# Mutating a minibinder against a cyclophilin-like protein

The target is a cyclophilin TM1367-like domain-containing protein from Nitrososphaerota, or possibly one domain of it. Its binding site combines a helical surface with neighbouring loops.

Target sequence: MQQPPAGSVSRFKLTIEIANKGSASAELVRHLAPLTSNAILKALPLQDRIHRYADKFAYIETGLVIGAEKQKTQFRRGDLAYLTTNGSICVFLQDATVQPMNPLGIITGNIEVVESSQPGDVMVVKKA

Starting minibinder, 64 residues: ETIIRNTGKYSFVSFDPDEKEFILKNGNKYTVLKLNFKEDKDGEEYLVLKLKDKDGKKYTWILY

Backbone model:
Amino acid sequence: MQQPPAGSVSRFKLTIEIANKGSASAELVRHLAPLTSNAILKALPLQDRIHRYADKFAYIETGLVIGAEKQKTQFRRGDLAYLTTNGSICVFLQDATVQPMNPLGIITGNIEVVESSQPGDVMVVKKA
Amino acid sequence: ETIIRNTGKYSFVSFDPDEKEFILKNGNKYTVLKLNFKEDKDGEEYLVLKLKDKDGKKYTWILY
């Protein structure tokens, strides 16, 4: 028998700050990938220099070692996901089909600051 | 029953509560019996994970 779905899902508000450029708002949607989301939450704040995968997503490496959890391959602009192969938090900048990733949540505001970021900018992911 | 409290970073190879599977990096495999979200006195959620190993021993992992 499958575990019952969470009836009350916790959403944790995040700030995604791009140093010297501004901040986006986001939420971790905990039921999407509970263990991955919890591991990230306990490790905040996380920061690293931004990498870009073309115009599909921006990402930072976290240093976390988290395995596969409820992975999917199709993401939309504004989705957050965890890429298990290099331990990265990804911010999707357009709809894309990609290698399997753990879903994390969504950008809730000002995604433009992430879209304008350049490789090497510092992204800080922290509790709101 | 063994109670394990984790307040720091953790890792795993795979976790699928629908398939009742939890595999740690060291190769240990557990059957997932239950996953509950709980709330501490400050209103922050944490996880309680009830597990069973291959020998039938039960564990409660509390992930803050």
């Amino acid at each position: 028998m499958q575990q019952p779905p969470a009836g009350s899902v916790s959403r944790f508000k995040l700030t995604i700050e791009i140093a010297n450029k501004g901040s986006a708002s986001a939420e971790l949607v905990r039921h999407l990938a509970p263990l991955t989301s919890n591991a990230i939450l306990k490790a905040l704040p996380l920061q690293d220099r931004i990498h870009r995968y073309a115009d599909k997503f921006a990402y930072i490496e976290t240093g976390l070692v988290i395995g596969a959890e409820k992975q999917k391959t199709q993401f939309r602009r504004g989705d957050l996901a965890y890429l298990t192969t290099n331990g990265s938090i990804c911010v999707f900048l357009q709809d894309a089909t990609v290698q399997p990733m753990n879903p994390l949540g969504i950008i809730t505001g000002n995604i433009e600051v992430v879209e304008s970021s350049q490789p090497g900018d510092v992204m800080v992911v922290k509790k709101a | 029953e063994t109670i394990i409290r984790n307040t720091g970073k953790y890792s795993f190879v795979s976790f699928d509560p629908d398939e009742k599977e939890f595999i740690l990096k060291n190769g240990n495999k557990y059957t997932v019996l239950k996953l509950n979200f709980k709330e501490d006195k400050d209103g922050e959620e944490y996880l309680v994970l009830k597990l069973k190993d291959k020998d039938g021993k039960k564990y409660t992992w509390i992930l803050y």

All structures and outcomes here are computed from models of the interface, not measured. Each round mutates the template, meaning the best design so far, and is compared with it. Mutations always refer to the binder.

## Round 1: V13A/Y64N

Binder V13 makes a backbone hydrogen bond with target A68, and the backbone of binder Y64 bonds to target K42. Would V13A/Y64N help or hurt the interaction?

Prediction: It hurts. The variant has no reliable placement on the target, so the starting design remains the template. Both original bonds use the binder's backbone, so they do not readily explain the setback.

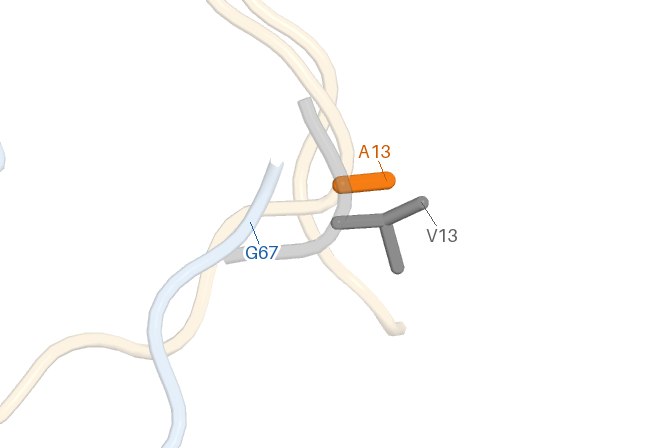
V13A near target G67, with the old side chain gray, the new one orange and target residues blue. In every panel, a dashed line is a polar contact in that particular model; the text counts only contacts that most of the models share.

## Round 2: E45H/L47A

Binder E45 forms a salt bridge with target R30 and a hydrogen bond with target S10. On the same strand, L47 rests against target R30, P34, L35 and N38. Does E45H/L47A reduce the binder's hold?

Prediction: Yes, the modelled hold is reduced, and the binder's position becomes uncertain. Losing either the negative charge or the hydrophobic bulk could be responsible.

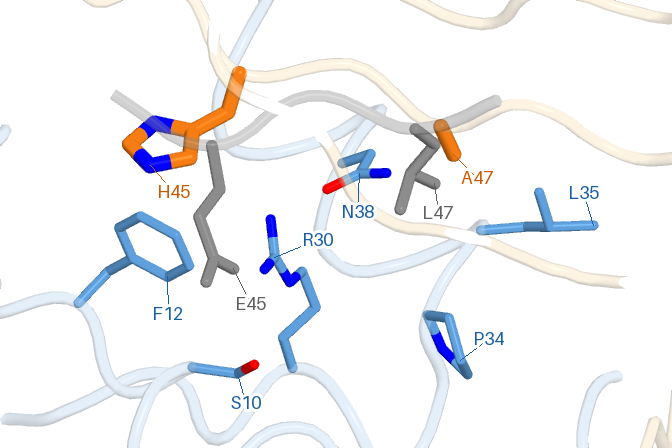
E45H/L47A with target S10, R30, P34, L35 and N38.

## Round 3: S11I

S11, in a binder loop, lies against target V65. Classify binding after S11I as increased, decreased or unchanged.

Prediction: Decreased, with no dependable model of the complex. Although isoleucine seems a natural partner for valine, this loop may need a small or polar residue.

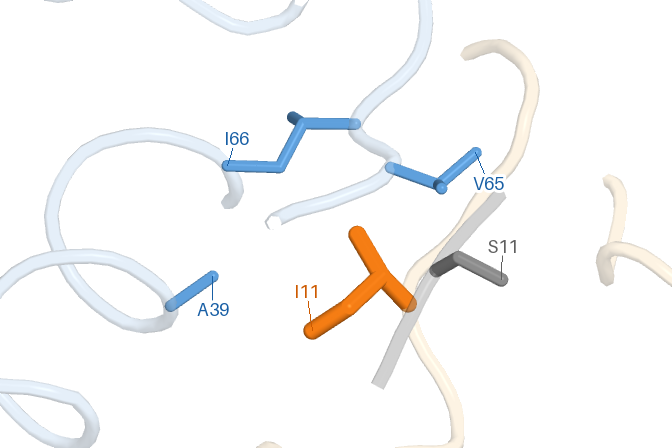
S11I with target A39, V65 and I66.

## Round 4: D18W/E45Y

Binder loop residue D18 grazes target Q2 and K70, while binder E45 pairs with target R30. Is D18W/E45Y harmful or helpful?

Prediction: Harmful, apparently. No clear binding arrangement emerges. Both variants that replace E45 fare worse, suggesting that its salt bridge matters, but each carries a second mutation.

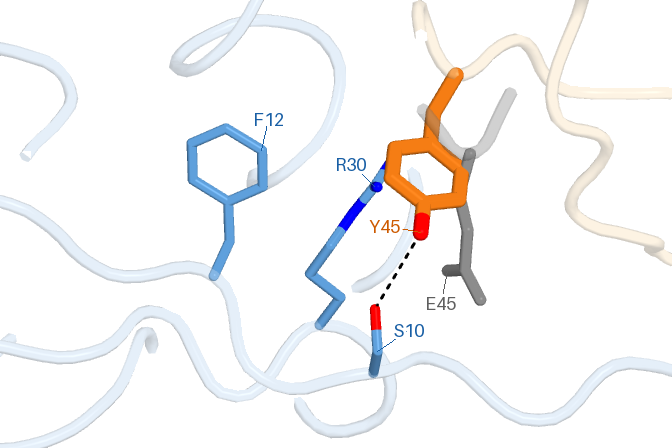
E45Y with target S10, F12 and R30.

## Round 5: L35A/L49F

Binder L35 contacts target P34, and binder L49, on the next strand, brushes target L35. True or false: compared with the template, L35A/L49F changes binding very little.

Prediction: False; computed binding deteriorates, and the binder cannot be placed with confidence. Alanine may leave a gap, or phenylalanine may crowd its neighbours.

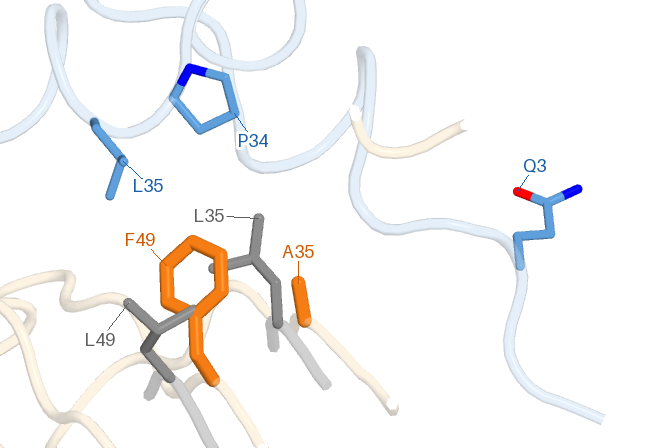
Binder L35A/L49F with target Q3, P34 and L35.

## Round 6: L63M

L63, on the binder's last strand, sits against target L35. Would L63M help or hurt the interaction?

Prediction: It hurts, leaving the bound geometry unresolved. Methionine is also hydrophobic, so that property alone seems insufficient here.

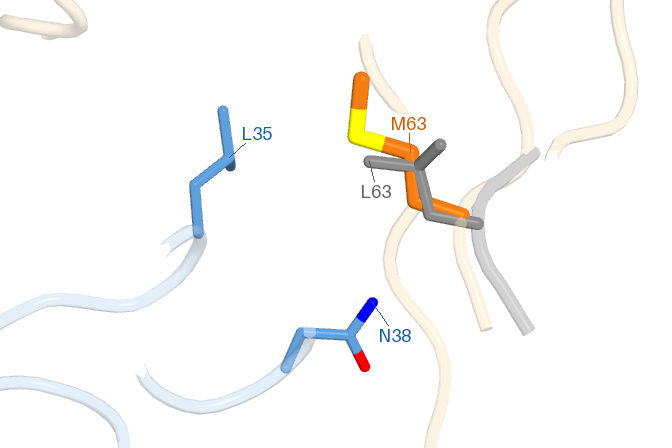
L63M, laid onto the earlier design's pose, with target L35 and N38.

## Round 7: Y10K/D18Q

Binder loop residue Y10 packs against and hydrogen-bonds with target L35, N38 and A39. Binder D18 only skims target Q2 and K70. Does Y10K/D18Q loosen the binder's hold?

Prediction: Yes, the expected hold is weaker, and no trustworthy pose results. Lysine probably cannot replace the ring against this helix, though D18Q may contribute.

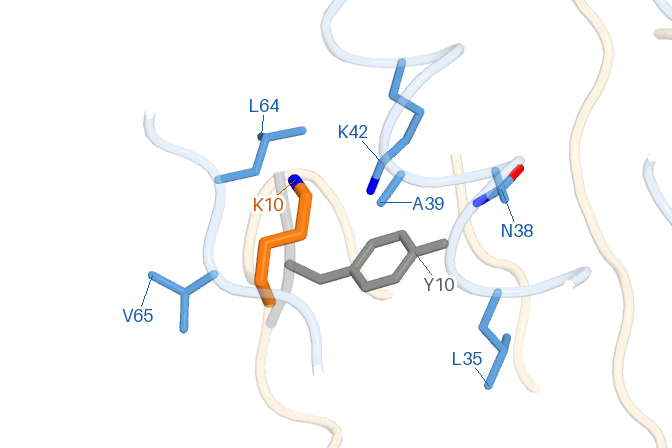
Y10K with target L35, N38, A39 and K42.

## Round 8: K9F/L63H

Binder loop residue K9 lightly touches target L64, and binder L63 meets target L35. Is binding increased, decreased or unchanged by K9F/L63H?

Prediction: Decreased. The model is too uncertain to show new contacts, and the effects of the two mutations cannot be separated.

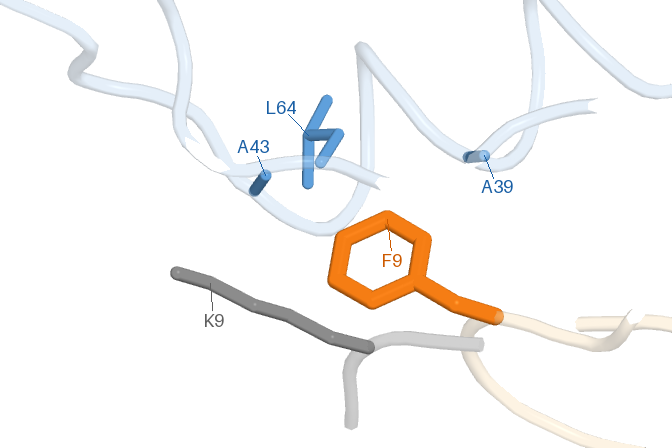
K9F with target A39, A43 and L64.

## Round 9: V13H/Y64W

Binder V13, on the second strand, and Y64, at the chain's end, bond through their backbones to target A68 and K42, respectively. Is V13H/Y64W harmful or helpful?

Prediction: Harmful, it appears, with no well-defined complex. Either larger side chain might fit poorly, but the contacts offer no specific cause.

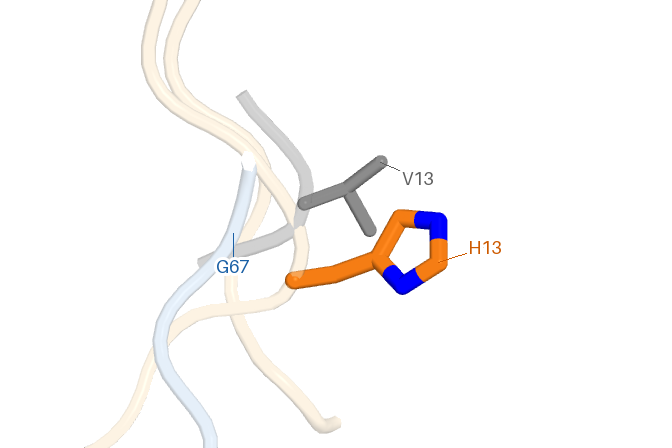
V13H near target G67.

## Round 10: V13E

Binder V13 pairs its backbone with that of target loop residue A68. True or false: V13E changes binding very little.

Prediction: False; modelled binding improves, and V13E enters the template. E13 keeps the same backbone bond, so the contacts do not explain the gain. Glutamate may suit the local solvent exposure or electrostatics better.

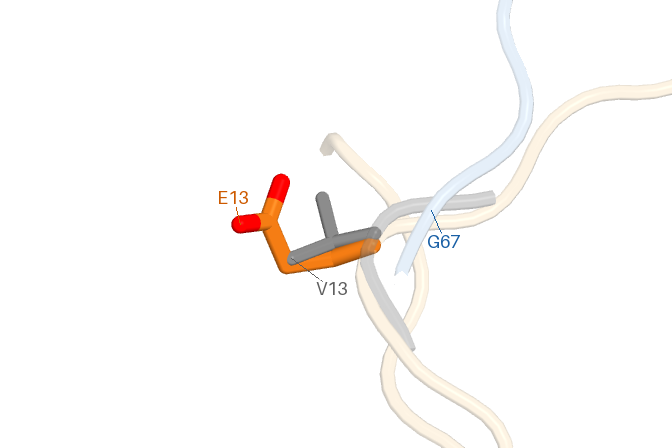
V13E near target G67.

## Round 11: K9F/K25M

In this template, binder loop residues K9 and K25 lean on target L64 and V65, respectively. Would K9F/K25M help or hurt the interaction?

Prediction: It helps, and both mutations are carried forward. Binder F9 lies against target K42 and A43, while M25 keeps the contact with target V65. Binder E45 gains a hydrogen bond to target S10 and loses contact with target V9.

Nonpolar side chains plausibly suit these carbon-rich surfaces better than charged lysines do. Neither mutation earns the credit alone, and K9F also appears in the poorer variant of round 8.

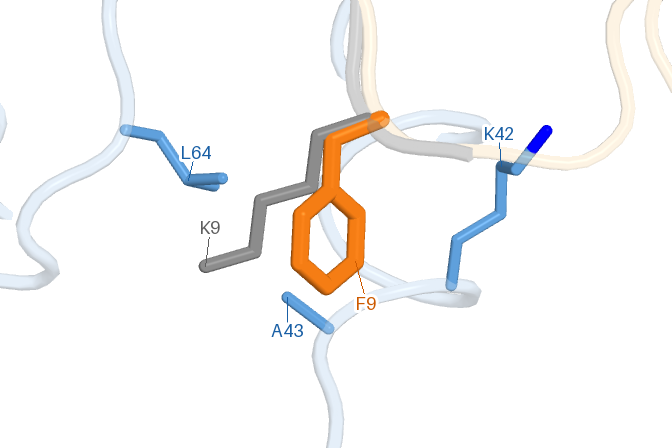
K9F with target K42, A43 and L64.

## Round 12: K34I/L63G

Binder K34, on the fourth strand, has no consistent target contact, and binder L63 now only grazes target L35 and N38. Does K34I/L63G reduce the binder's hold?

Prediction: Yes, the computed hold is reduced, so the template stands. Neither new residue steadily engages the target, and the binder shifts. Its E45 backbone now bonds to target K42, its W61 meets target L35, and its Y64 meets target N38. However, binder F9 leaves target A43, and binder Y10 loses its packing and hydrogen bond with target L35.

Glycine has no side chain to offset those losses, which may explain the result, although K34I could also matter.

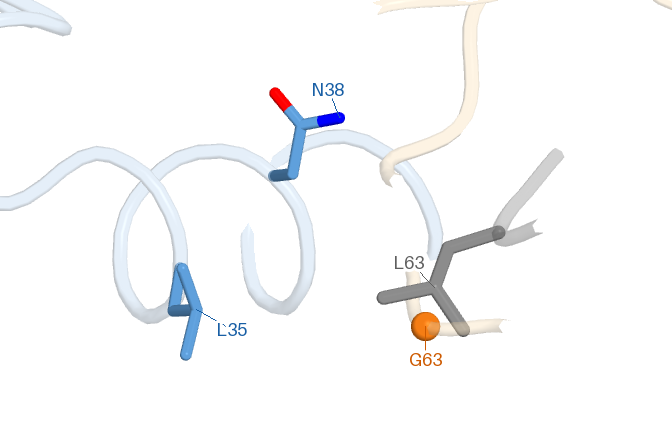
L63G with target L35 and N38.

## Round 13: N36Y/L63Q

Binder N36, on the fourth strand, makes no lasting contact with the target, while binder L63 brushes target L35 and N38. Is N36Y/L63Q harmful or helpful?

Prediction: Helpful, apparently by a large margin, and both mutations join the template. Binder Y36 reaches target Q2. Binder Q63 nestles against target L35, N38 and A39, hydrogen-bonding to the backbone of target L35 and, through both side chain and backbone, to target N38.

The pose shifts, bringing binder F37 onto target N38, binder L49 onto target L35, and the binder's E45 backbone into a bond with target K42. Binder F9 and Y10 lose the same contacts as in round 12. Glutamine, with its length and hydrogen-bonding amide, may take over the role of Y10 at the helix in a way that methionine, histidine and glycine do not. Its contribution cannot be separated from that of N36Y.

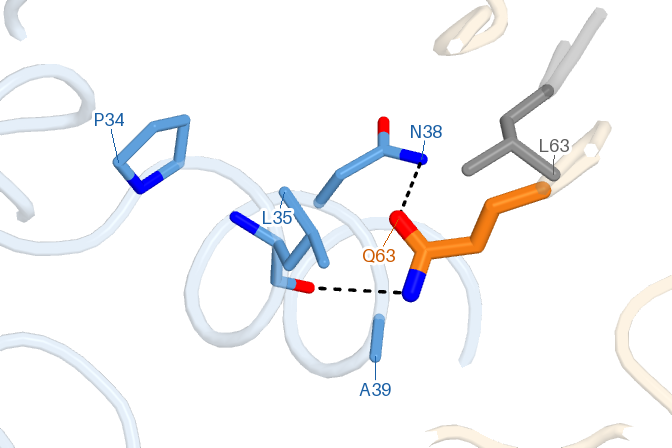
L63Q with target P34, L35, N38 and A39.

## Round 14: E13A/L35I

Binder E13 makes the backbone bond with target A68, and binder L35 now rests on target M1. Classify binding after E13A/L35I as increased, decreased or unchanged.

Prediction: Greatly decreased, with no reliable bound pose. Removing the favorable glutamate, reshaping the leucine, or both could be the cause.

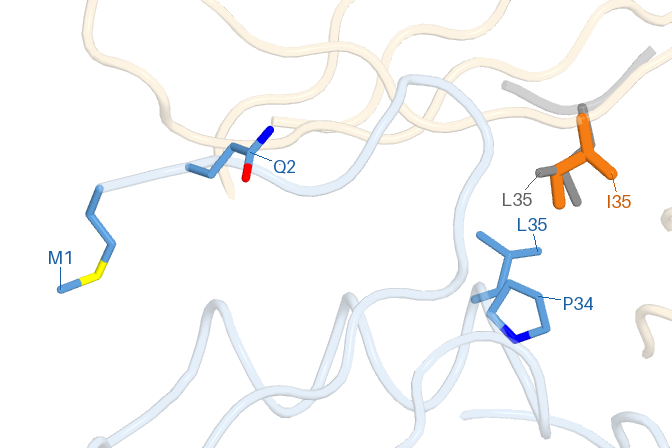
Binder L35I with target M1, Q2, P34 and L35.

## Round 15: L35I

Here binder L35, which contacts target M1, is mutated alone. True or false: L35I changes binding very little relative to the template.

Prediction: False; expected binding deteriorates sharply, and the binder's placement is unclear. L35I is thus enough for a large loss without E13A. Isoleucine branches closer to the backbone than leucine, so shape probably matters here.

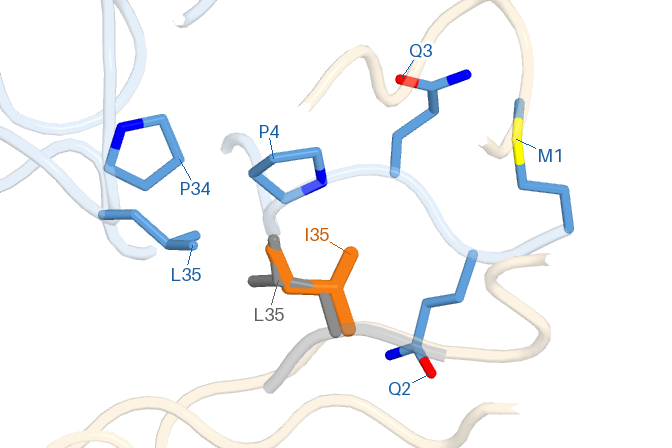
Binder L35I with target M1, Q2, Q3, P4, P34 and L35.

## Round 16: F12L/F37Y

Binder loop residue F12 sits among target L35, I66, G67 and E69 and shares a backbone bond with G67. Binder F37 lies against target R30 and N38. Would F12L/F37Y help or hurt the interaction?

Prediction: It hurts badly, and no convincing complex emerges. Leucine may underfill the space occupied by the ring, or the tyrosine hydroxyl may be hard to accommodate.

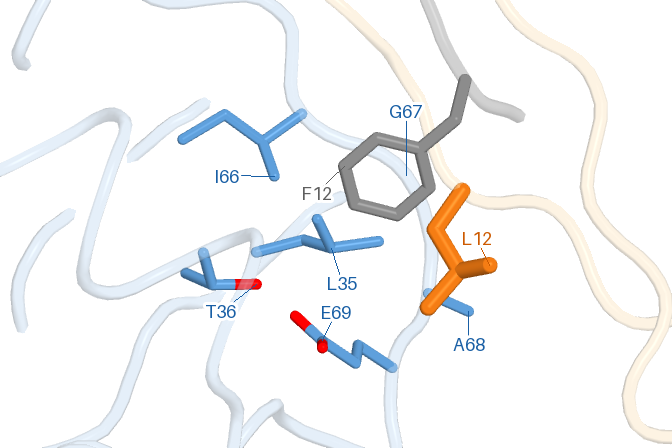
Binder F12L with target L35, I66, G67 and E69.

## Round 17: F15Y/F37Y

Binder F15, on the second strand, touches target M1, L35 and E69 and makes a backbone bond with target A68. Binder F37 meets target R30 and N38. Does F15Y/F37Y weaken the binder's hold?

Prediction: Yes, the modelled hold is far weaker, and the pose is uncertain. Each mutation adds only a hydroxyl, but burying one without a hydrogen-bond partner can be costly. Either position could be responsible.

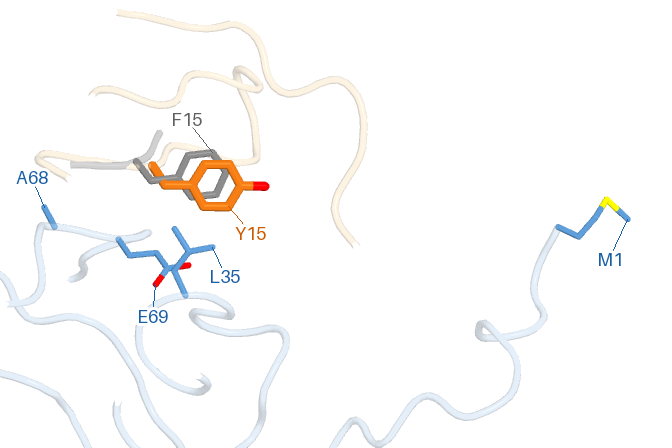
F15Y with target M1, L35, A68 and E69.

## Round 18: F12P/F15Y

Binder F12 and F15 both contact target L35 and E69, and their backbones bond to target G67 and A68, respectively. Is binding increased, decreased or unchanged by F12P/F15Y?

Prediction: Sharply decreased, with no dependable placement. Proline lacks both the aromatic ring and a backbone NH, so it may disrupt packing and pairing with the target loop. F15Y may add to the damage.

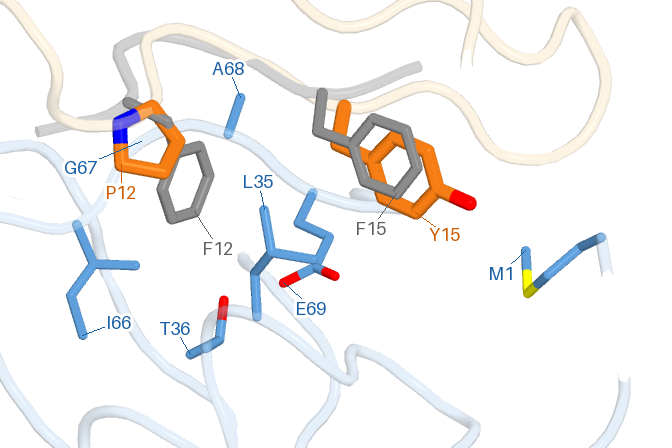
Binder F12P/F15Y with target M1, L35, I66, G67, A68 and E69.

## The best design

The overall best is the round 13 design, carrying K9F/V13E/K25M/N36Y/L63Q. It is predicted to bind far better than the start, with a confidently modelled interface.

Final sequence: ETIIRNTGFYSFESFDPDEKEFILMNGNKYTVLKLYFKEDKDGEEYLVLKLKDKDGKKYTWIQY

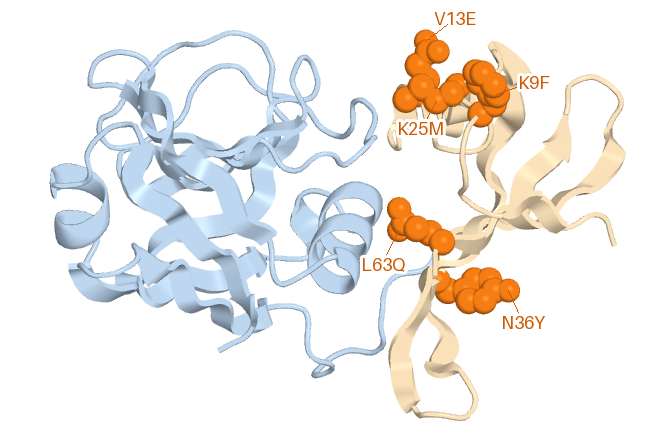
The whole final complex, with the target pale blue, the binder pale orange and side chains that differ from the start as orange spheres.

## What this target wants from a binder

The predictions favor a hydrophobic cluster around target L35, supplied by binder F12, F15, F22, L47, L49 and W61. Beside it, the backbones of binder residues 12, 13 and 15 pair with target G67 and A68, and glutamate is the preferred residue among those tried at 13.

Along the target's helical surface, the best model uses the amide of binder Q63 to bond with target L35 and N38. Target R30 meets an acidic side chain, binder E45, and a ring, binder F37. The target's N-terminus rests against binder F15, V32, L35 and Y36. Q63 and Y36 are supported only as a pair, as are the nonpolar F9 and M25.

The predictions argue most directly against binder S11I, L63M and L35I, each unfavorable alone. Paired mutations also suggest caution in removing the charge at binder 45, shrinking 47, or replacing the phenylalanines at 12, 15 and 37, even with similar residues.